User: My target is a toxin of the RelE/ParE family, from a type II toxin-antitoxin system in Thiotrichales. The binder is an antibody Fv, numbered sequentially along each chain.

The target sequence: MKVYLLPDFAKWAKKEKVTYKDLSKTADEVVNGLHDGDLGAGCYKKRIAIKGKGKRSGARTIVSYKIDNFVIYIYAYAKNDKSNLTPSEQTALKMYSKEVLMKLTAKDIEKLLSNDELIEVVL

The starting Fv: VH: EVQLVESGGGLVQPGGSLRLSCAASGFTFSDYHMHWVRQAPGKGLEWVAYIWSLDGTTYYADSVKGRFTISADTSKNTAYLQMNSLRAEDTAVYYCARGEFSIIFGYQYLAYWGQGTLVTVSS VL: DIQMTQSPSSLSASVGDRVTITCRASQSIRSSLAWYQQKPGKAPKLLIYSAVLLQSGVPSRFSGSRSGTDFTLTISSLQPEDFATYYCQQSDKYGRFTFGQGTKVEIK

Structure prediction before any mutation:
Amino acid sequence: MKVYLLPDFAKWAKKEKVTYKDLSKTADEVVNGLHDGDLGAGCYKKRIAIKGKGKRSGARTIVSYKIDNFVIYIYAYAKNDKSNLTPSEQTALKMYSKEVLMKLTAKDIEKLLSNDELIEVVL
Amino acid sequence: EVQLVESGGGLVQPGGSLRLSCAASGFTFSDYHMHWVRQAPGKGLEWVAYIWSLDGTTYYADSVKGRFTISADTSKNTAYLQMNSLRAEDTAVYYCARGEFSIIFGYQYLAYWGQGTLVTVSS
Amino acid sequence: DIQMTQSPSSLSASVGDRVTITCRASQSIRSSLAWYQQKPGKAPKLLIYSAVLLQSGVPSRFSGSRSGTDFTLTISSLQPEDFATYYCQQSDKYGRFTFGQGTKVEIK
């Protein structure tokens, strides 16, 4: 299984101290159907708890794209920052998946990695 | 097959008005942003406006703000550009284009274009 | 406001040559850049999106790259059908679009 992060998600994960180990475990769960919503076009949301020094109330919602044997983390949001994706945002996410993510080839992935527009999770 | 067909171009006097139409087919109209881009004779491309009929969002270039109005009729799969207070510098071929990749990620590109319709503003 | 400075404004090249065209953004836009080809009397055609991704149906001799705020379109071996004007384009999260001034590629 291959796990990748979009840059904005990688920044969020670093800030929230979400480890590559946590992201790999969550990706495996999503691949096995353990998620909190199917957003269409291979995109899934999943609530996760953020672990830290002081216990934080509220979960974070991550949004991922998955197909067969790879996962791309797209972005995350907190409940207080945003209650849910609006219908237009959900449509936007679905079109992004259909027009960009679903069309990515192995060569495209290599280009995005070398250009820092995609980050590989390596344990 | 995605198709975009502009119409309504022609000769108009300075200070006059004209309405352009972009008839769209081959896709769900409300899923995408519809754009107008113009090109003065012998000049480069200039973006004019876009609309997303799903939520009514519109944006305009500063050069046309207050004079041009973009609108859409989802039941007819048609976008419109109402051009008022026309000036000589508005003389151009006007292209309709479909925006790919949604505003949620702060980036769009124009994969599908119409053939263009000529607007001439001259006494 | 983000300005896109495209260079050169024109160039002459022979079939088989490697051609490079550059766009510079006045501030960081990450990889939010597209390249278009336009032939006389025709609508623009998308070549590259997200700075580096090849649009479906575009020949592999076209490629895009980014270094900071500098973006490059490369044609690895110029073909007769590649005579055209090329434009870069960015958009921001507020929906504003900016095109570069264009680069005309002419055959020697």
């Amino acid at each position: 299984m291959k796990v990748y992060l979009l840059p904005d998600f990688a920044k969020w994960a670093k800030k929230e101290k979400v480890t590559y180990k946590d992201l790999s475990k969550t990706a495996d769960e999503v691949v096995n159907g353990l998620h909190d919503g199917d957003l269409g076009a291979g995109c899934y949301k999943k609530r996760i708890a953020i672990k830290g020094k002081g216990k934080r109330s509220g979960a974070r919602t991550i949004v991922s794209y998955k197909i067969d044997n790879f996962v791309i983390y797209i972005y995350a949001y907190a409940k207080n920052d945003k209650s849910n994706l609006t219908p237009s945002e959900q449509t936007a996410l679905k079109m992004y998946s259909k027009e960009v993510l679903m069309k990515l080839t192995a060569k495209d992935i290599e280009k995005l990695l070398s250009n820092d527009e995609l980050i590989e999770v390596v344990l | 097959e995605v198709q975009l067909v502009e119409s309504g171009g022609g000769l108009v006097q300075p200070g006059g008005s004209l309405r352009l139409s972009c008839a769209a087919s081959g896709f769900t109209f409300s899923d995408y942003h519809m754009h107008w881009v113009r090109q003065a004779p012998g000049k480069g491309l200039e973006w004019v406006a876009y609309i997303w009929s799903l939520d009514g969002t519109t944006y305009y270039a500063d050069s046309v703000k207050g004079r041009f109005t973009i609108s859409a009729d989802t039941s007819k799969n048609t976008a419109y550009l109402q051009m008022n207070s026309l000036r000589a510098e508005d003389t151009a071929v006007y292209y309709c284009a479909r925006g790919e990749f949604s505003i949620i990620f702060g980036y769009q590109y124009l994969a599908y274009w119409g053939q263009g319709t000529l607007v001439t503003v001259s006494s | 406001d983000i300005q896109m400075t495209q260079s050169p404004s024109s160039l002459s090249a022979s079939v088989g040559d490697r051609v490079t065209i550059t766009c510079r953004a006045s501030q960081s836009i990450r990889s939010s850049l597209a390249w278009y080809q336009q032939k006389p009397g025709k609508a623009p055609k998308l070549l590259i999106y997200s700075a580096v991704l090849l649009q479906s149906g575009v020949p592999s001799r076209f490629s895009g790259s980014r270094s900071g705020t500098d973006f490059t379109l490369t044609i690895s071996s110029l073909q007769p059908e590649d005579f055209a004007t090329y434009y870069c384009q960015q958009s921001d999260k507020y929906g504003r679009f900016t095109f570069g001034q264009g680069t005309k590629v002419e055959i020697k």

What is the site like?

Expert: It is mostly helical. The target's stretch from Ser88 to Val100 offers nonpolar side chains and the acidic Glu99, and mainly faces the heavy chain. The light chain meets target Asp8, Val100 and a patch running from Leu104 to Glu117. Every structure and binding effect here is a computer prediction, not a measurement.

User: The first mutant makes four light-chain swaps: Arg30 to Leu, Ser31 to Tyr, Tyr49 to Thr and Ala51 to Asp. What happens?

Expert: It is a far poorer predicted binder, so the starting Fv remains the working design. There, light-chain Arg30 forms a salt bridge with target Asp8, though it also lies near the like-charged target Lys11. Light-chain Ser31 hydrogen-bonds to target Glu117, light-chain Tyr49 rests against target Val100, and light-chain Ala51 has no consistent partner. The mutant cannot be placed reliably. Losing those polar pairings may hurt, but no single swap can be blamed.

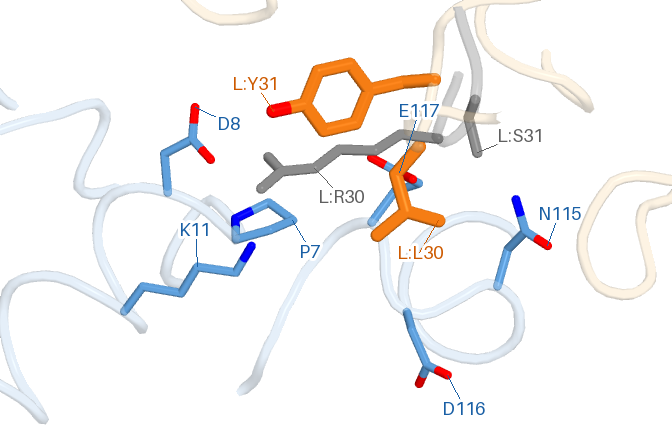
Light-chain Arg30 to Leu and Ser31 to Tyr on the earlier pose, near target Asp8, Lys11 and Glu117, with old side chains gray, new ones orange and target residues blue. These views use one predicted model apiece and draw its polar contacts as dashes; the discussion ignores those that don't recur across predictions.

User: What about heavy-chain Ile104 to Gly?

Expert: Predicted binding is about the same, and the swap is not kept. In CDR-H3, the isoleucine lies against target Glu89, whereas glycine only grazes target Tyr96. Elsewhere, contacts with target Thr91 and Val100 drop out, but heavy-chain Trp52 reaches target Ala92, and heavy-chain Glu100 no longer sits near the like charge of target Glu99. These gains and losses may cancel.

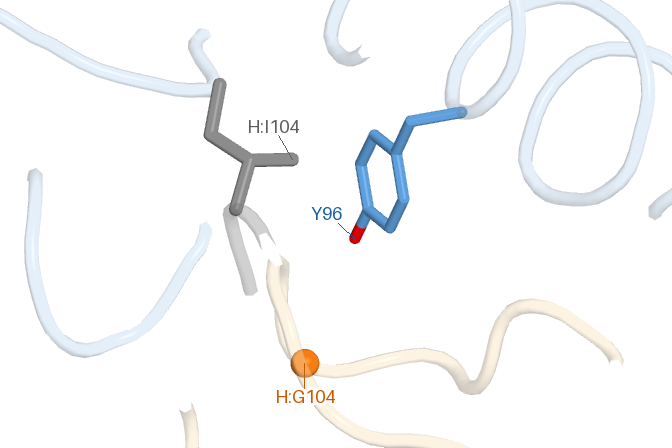
Heavy-chain Ile104 to Gly on the mutant's pose, with target Tyr96.

User: And heavy-chain Ser102 to Ala?

Expert: This swap is predicted to boost binding and enters the working design. Serine just brushes target Ala92, and alanine just brushes target Tyr96 and Val100, so the contacts explain little. Possibly, shedding a hydroxyl suits this largely nonpolar surface beside CDR-H3.

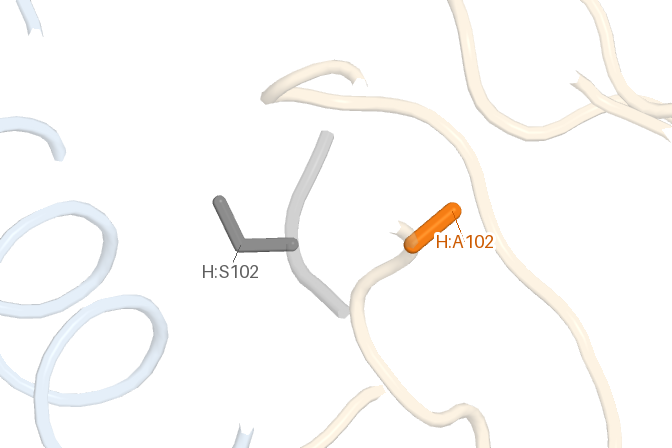
Heavy-chain Ser102 to Ala on the mutant's pose, with no target residue near enough to draw.

User: Suppose heavy-chain Phe101 to Tyr and Phe105 to Leu come with light-chain Lys93 to Arg and Phe97 to Met.

Expert: That mutant is a better predicted binder, and all four swaps are carried forward. Heavy-chain Tyr101 covers target Ala92, Met95 and Tyr96, as the phenylalanine does. Heavy-chain position 105 trades target Ala92 and Leu93 for Tyr96. Neither light-chain position, both in CDR-L3, has a steady target contact before or after. Meanwhile, target Glu117 gains packing from heavy-chain Ile104 and a salt bridge from light-chain Arg30, while heavy-chain Tyr32 loses its hydrogen bond to target Glu99. The credit belongs to the set as a whole.

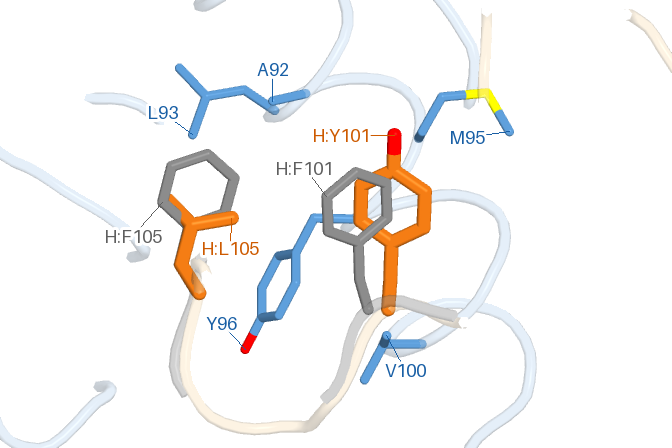
Heavy-chain Phe101 to Tyr and Phe105 to Leu, with target Ala92, Leu93, Met95, Tyr96 and Val100.

User: How does heavy-chain Asp55 to Tyr fare?

Expert: It is predicted to diminish binding sharply, so aspartate stays. This CDR-H2 residue sits against target Ser88, near the start of a helix. Tyrosine keeps that contact and adds hydrogen bonds to the backbone of target Ser88 and Glu89, so the contacts do not account for the drop. One possibility is that a small, negative side chain suits the partial positive charge at a helix's amino end.

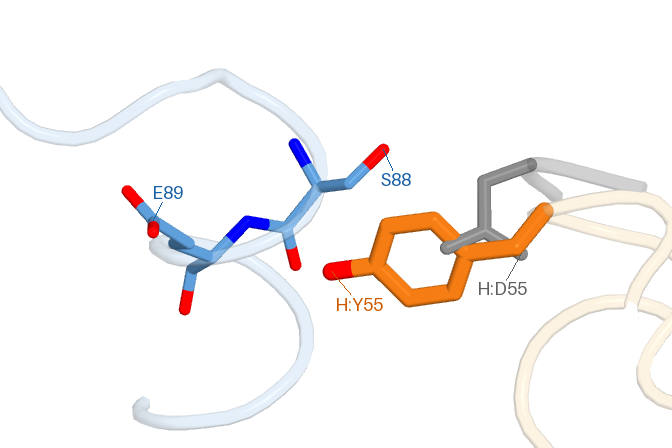
Heavy-chain Asp55 to Tyr, with target Ser88 and Glu89.

User: What does heavy-chain Ala102 to Tyr do?

Expert: It gives a poorer predicted binder and is dropped. The ring presses on target Tyr96, which alanine only skims, and the pose shifts. Heavy-chain Ile103 loses a backbone hydrogen bond with target Tyr96 and its contact with target Leu112, and heavy-chain Tyr101 leaves target Met95. Gains at target Tyr75, Leu93 and Glu99 apparently fail to compensate. The ring may be too bulky for the loop's previous fit.

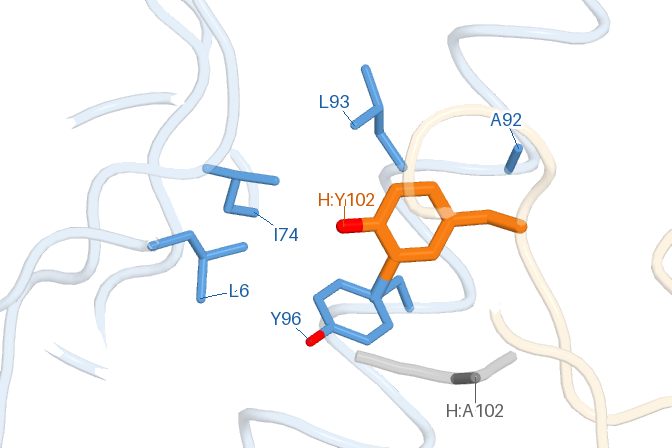
Heavy-chain Ala102 to Tyr on the mutant's pose, with target Leu6, Ile74, Ala92, Leu93 and Tyr96.

User: And heavy-chain Ala102 to Ser, in the current background?

Expert: This is predicted to diminish binding too, so alanine remains. Its light touch on target Tyr96 and Val100 gives way to no steady contact. The pose shifts, and heavy-chain Tyr101 and Ile103 suffer the same losses as in the previous mutant, despite gains at target Thr91 and Glu99. Since serine is small, bulk cannot be the whole story: the position seems to favor a side chain both small and nonpolar.

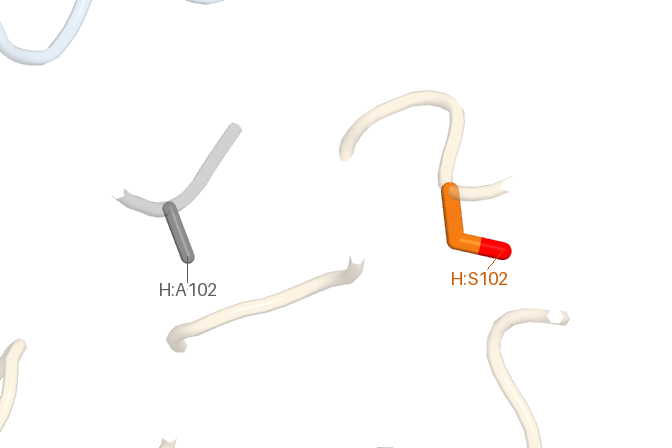
Heavy-chain Ala102 to Ser on the mutant's pose, with no target residue within drawing range.

User: How about heavy-chain Asp31 to Met?

Expert: The mutant is a poorer predicted binder and is set aside. In CDR-H1, aspartate touches target Met95, and methionine reaches target Thr91 as well. Heavy-chain Tyr101 also exchanges target Ala92 for Glu99. None of this clearly explains the decline.

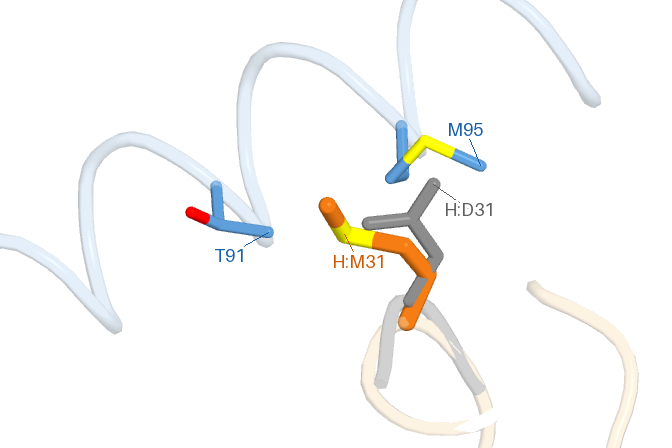
Heavy-chain Asp31 to Met, with target Thr91 and Met95.

User: What if heavy-chain Tyr32 to Leu, Asp55 to Glu and Leu105 to Met are combined with light-chain Leu53 to Asn?

Expert: Together they are predicted to diminish binding greatly, and none is kept. In the working design, the three heavy-chain residues meet target Met95, Ser88 and Tyr96, respectively. Light-chain Leu53, in CDR-L2, nestles among target Asp108, Lys111 and Leu112. A polar asparagine could weaken that packing, but with four swaps and no trustworthy pose for the mutant, the cause stays open.

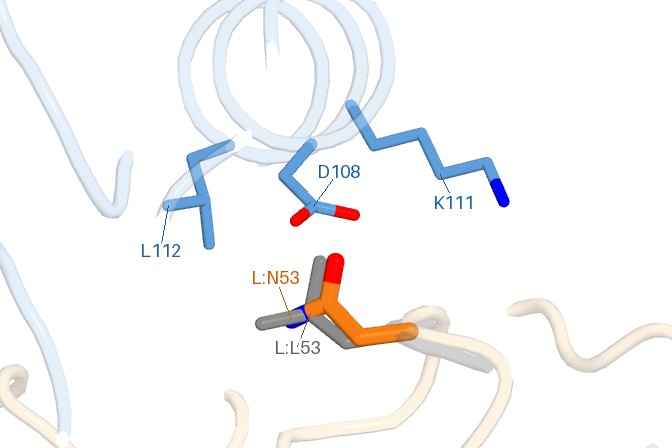
Light-chain Leu53 to Asn on the earlier pose, with target Asp108, Lys111 and Leu112.

User: What comes of heavy-chain Glu100 to Leu?

Expert: It is predicted to boost binding, and the mutant becomes the working design. The glutamate has no steady target contact at this stage, while leucine lies against target Glu99. Heavy-chain Tyr32 now packs against and hydrogen-bonds to that same residue, and heavy-chain Asp31 picks up target Thr91. In exchange, heavy-chain Tyr101 lets go of target Ala92, and heavy-chain Ile103 loses its links to target Tyr96 and Leu112. Removing a negative charge plausibly lets the antibody settle around target Glu99.

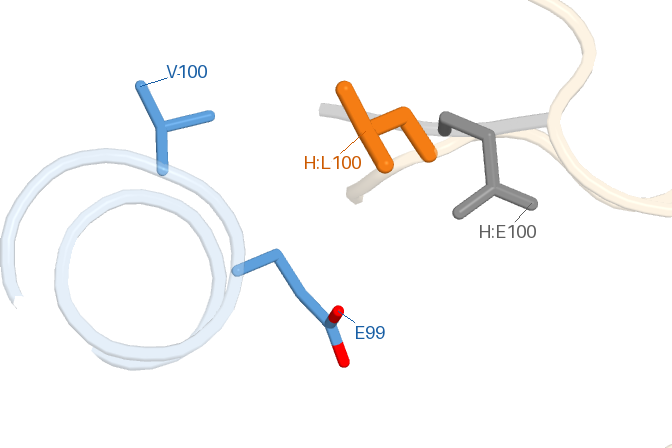
Heavy-chain Glu100 to Leu, with target Glu99 and Val100.

User: And heavy-chain Asp31 to Leu?

Expert: That makes a much poorer predicted binder, so it is discarded. Aspartate contacts target Thr91 and Met95, whereas the leucine mutant has no dependable pose. With methionine also losing here, the position may prefer a short polar or charged group to a greasy one.

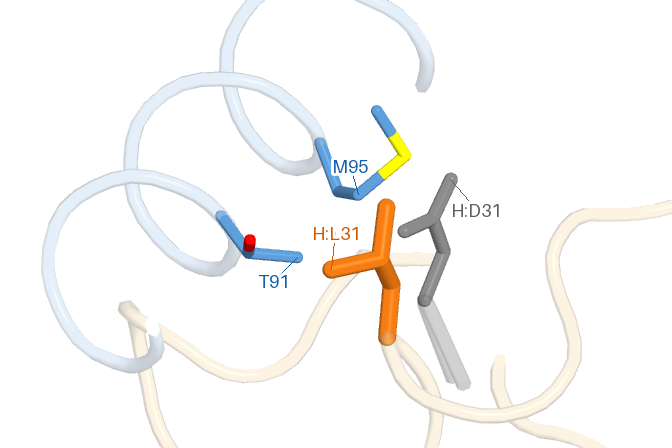
Heavy-chain Asp31 to Leu on the earlier pose, with target Thr91 and Met95.

User: What is the effect of heavy-chain Leu100 to His?

Expert: Histidine is predicted to diminish binding, and leucine stays. It keeps the contact with target Glu99 and adds target Met95, but neighboring heavy-chain Tyr101 loses target Met95, Tyr96 and Val100. The polar ring may displace that tyrosine, at a cost that new interactions with target Leu6, Ser88 and Glu117 do not repay.

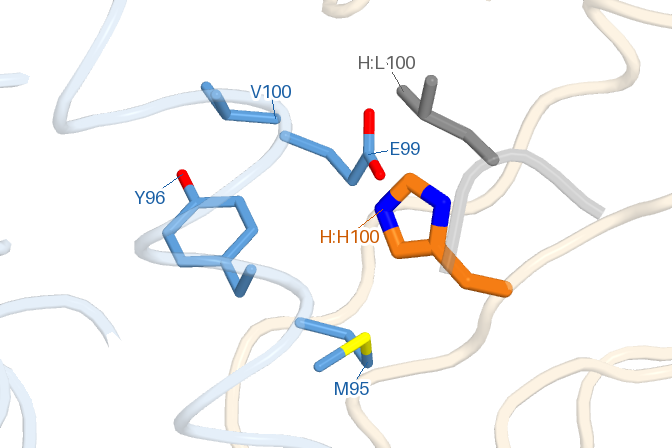
Heavy-chain Leu100 to His on the mutant's pose, with target Met95, Tyr96, Glu99 and Val100.

User: How does light-chain Arg93 to Lys compare?

Expert: It leaves predicted binding essentially unchanged, and the working design keeps arginine. Arginine now forms a salt bridge with target Asp8, while lysine finds no regular partner. That bridge seems to add little, perhaps because light-chain Arg30 also pairs with target Asp8.

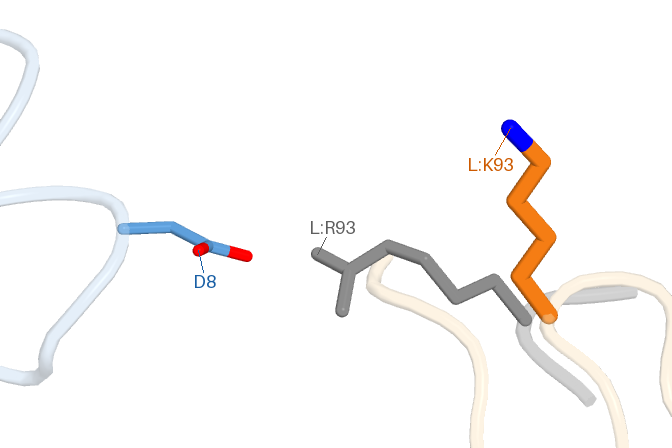
Light-chain Arg93 to Lys, with target Asp8.

User: What about heavy-chain Tyr32 to Phe alongside light-chain Arg30 to Asn, Ser31 to Asn and Tyr49 to Leu?

Expert: This is a poorer predicted binder and is not adopted. It docks differently. Heavy-chain Tyr32 contacts target Met95 and hydrogen-bonds to target Glu99, but the phenylalanine lands on target Glu117. Light-chain position 30 loses its salt bridges to target Asp8 and Glu117. Light-chain position 31 gives up its hydrogen bonds to target Glu117 and merely grazes target Ser88 and Ala92, while light-chain position 49 leaves target Val100. The lost polar contacts probably help orient the antibody, though their separate roles are unresolved.

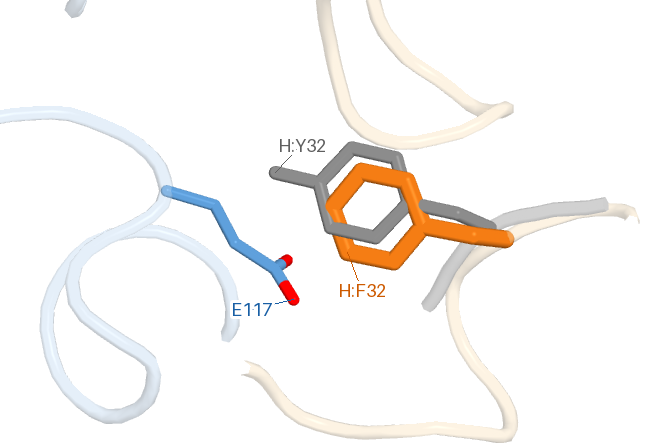
Heavy-chain Tyr32 to Phe on the mutant's pose, with target Glu117.

User: And the heavy-chain swaps Tyr32 to Ser, Leu54 to Gln, Tyr101 to Ile and Ile104 to Tyr?

Expert: They are predicted to diminish binding steeply, and the working design stands. There, heavy-chain Tyr32 and Tyr101 between them cover target Met95, Tyr96, Glu99 and Val100. Heavy-chain Leu54 meets target Ser88 and Thr91, and heavy-chain Ile104 sits among target Tyr75, Glu89, Ala92 and Leu93. No convincing pose emerges for the mutant, perhaps because the swaps disturb packing all along the helix at once.

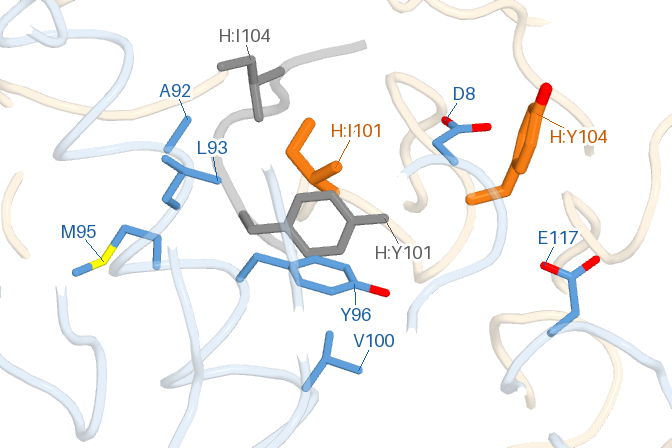
Heavy-chain Ile104 to Tyr and Tyr101 to Ile on the earlier pose, with target residues including Ala92, Leu93, Met95, Tyr96 and Val100.

User: Which design is best overall?

Expert: The one carrying heavy-chain Glu100 to Leu, Phe101 to Tyr, Ser102 to Ala and Phe105 to Leu, plus light-chain Lys93 to Arg and Phe97 to Met. It is a far better predicted binder than the starting Fv, and its interface is modelled with confidence.

Its sequence: VH: EVQLVESGGGLVQPGGSLRLSCAASGFTFSDYHMHWVRQAPGKGLEWVAYIWSLDGTTYYADSVKGRFTISADTSKNTAYLQMNSLRAEDTAVYYCARGLYAIILGYQYLAYWGQGTLVTVSS VL: DIQMTQSPSSLSASVGDRVTITCRASQSIRSSLAWYQQKPGKAPKLLIYSAVLLQSGVPSRFSGSRSGTDFTLTISSLQPEDFATYYCQQSDRYGRMTFGQGTKVEIK

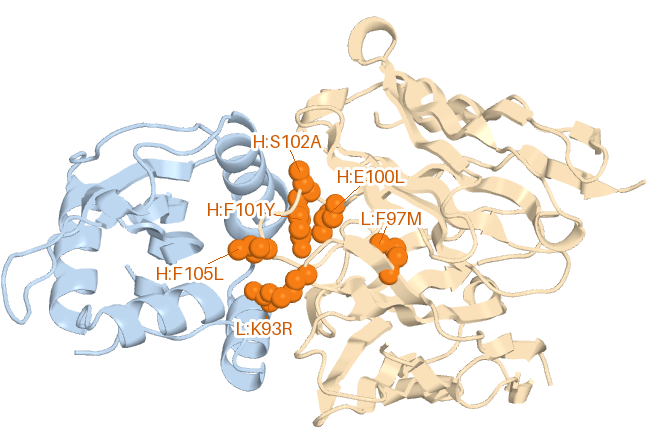
The whole final complex, with the target pale blue, the binder pale orange and the side chains that differ from the start as orange spheres.

User: So what does this target want from a binder?

Expert: The predictions favor a largely nonpolar CDR-H3 along the target helix from Ser88 to Val100. The clearest preferences are heavy-chain Leu100 against target Glu99 and a small heavy-chain Ala102 against target Ala92. Between them, aromatic heavy-chain Tyr101 covers target Met95, Tyr96 and Val100, although its contribution is never isolated. In the final model, target Glu99 also takes a hydrogen bond from heavy-chain Tyr32 and a salt bridge from heavy-chain Arg98. Heavy-chain Trp52 and Leu54 pack near the helix's start, and aspartate is favored at heavy-chain positions 31 and 55.

The light chain supplies positive and hydrogen-bonding partners, its Arg30 and Ser31, for the acidic target Asp8 and Glu117. Light-chain Tyr49, Val52 and Leu53 add packing from target Val100 to Leu112. These roles rest on modelled contacts and grouped swaps, so they are less certain. Light-chain position 93 accepts lysine, and heavy-chain position 104 tolerates glycine, at least in the starting Fv.

On the heavy chain, the predictions argue against glutamate or histidine at 100, serine or tyrosine at 102, methionine or leucine at 31, and tyrosine at 55. They also warn against judging a swap by its own added contacts, since these can come at its neighbors' expense.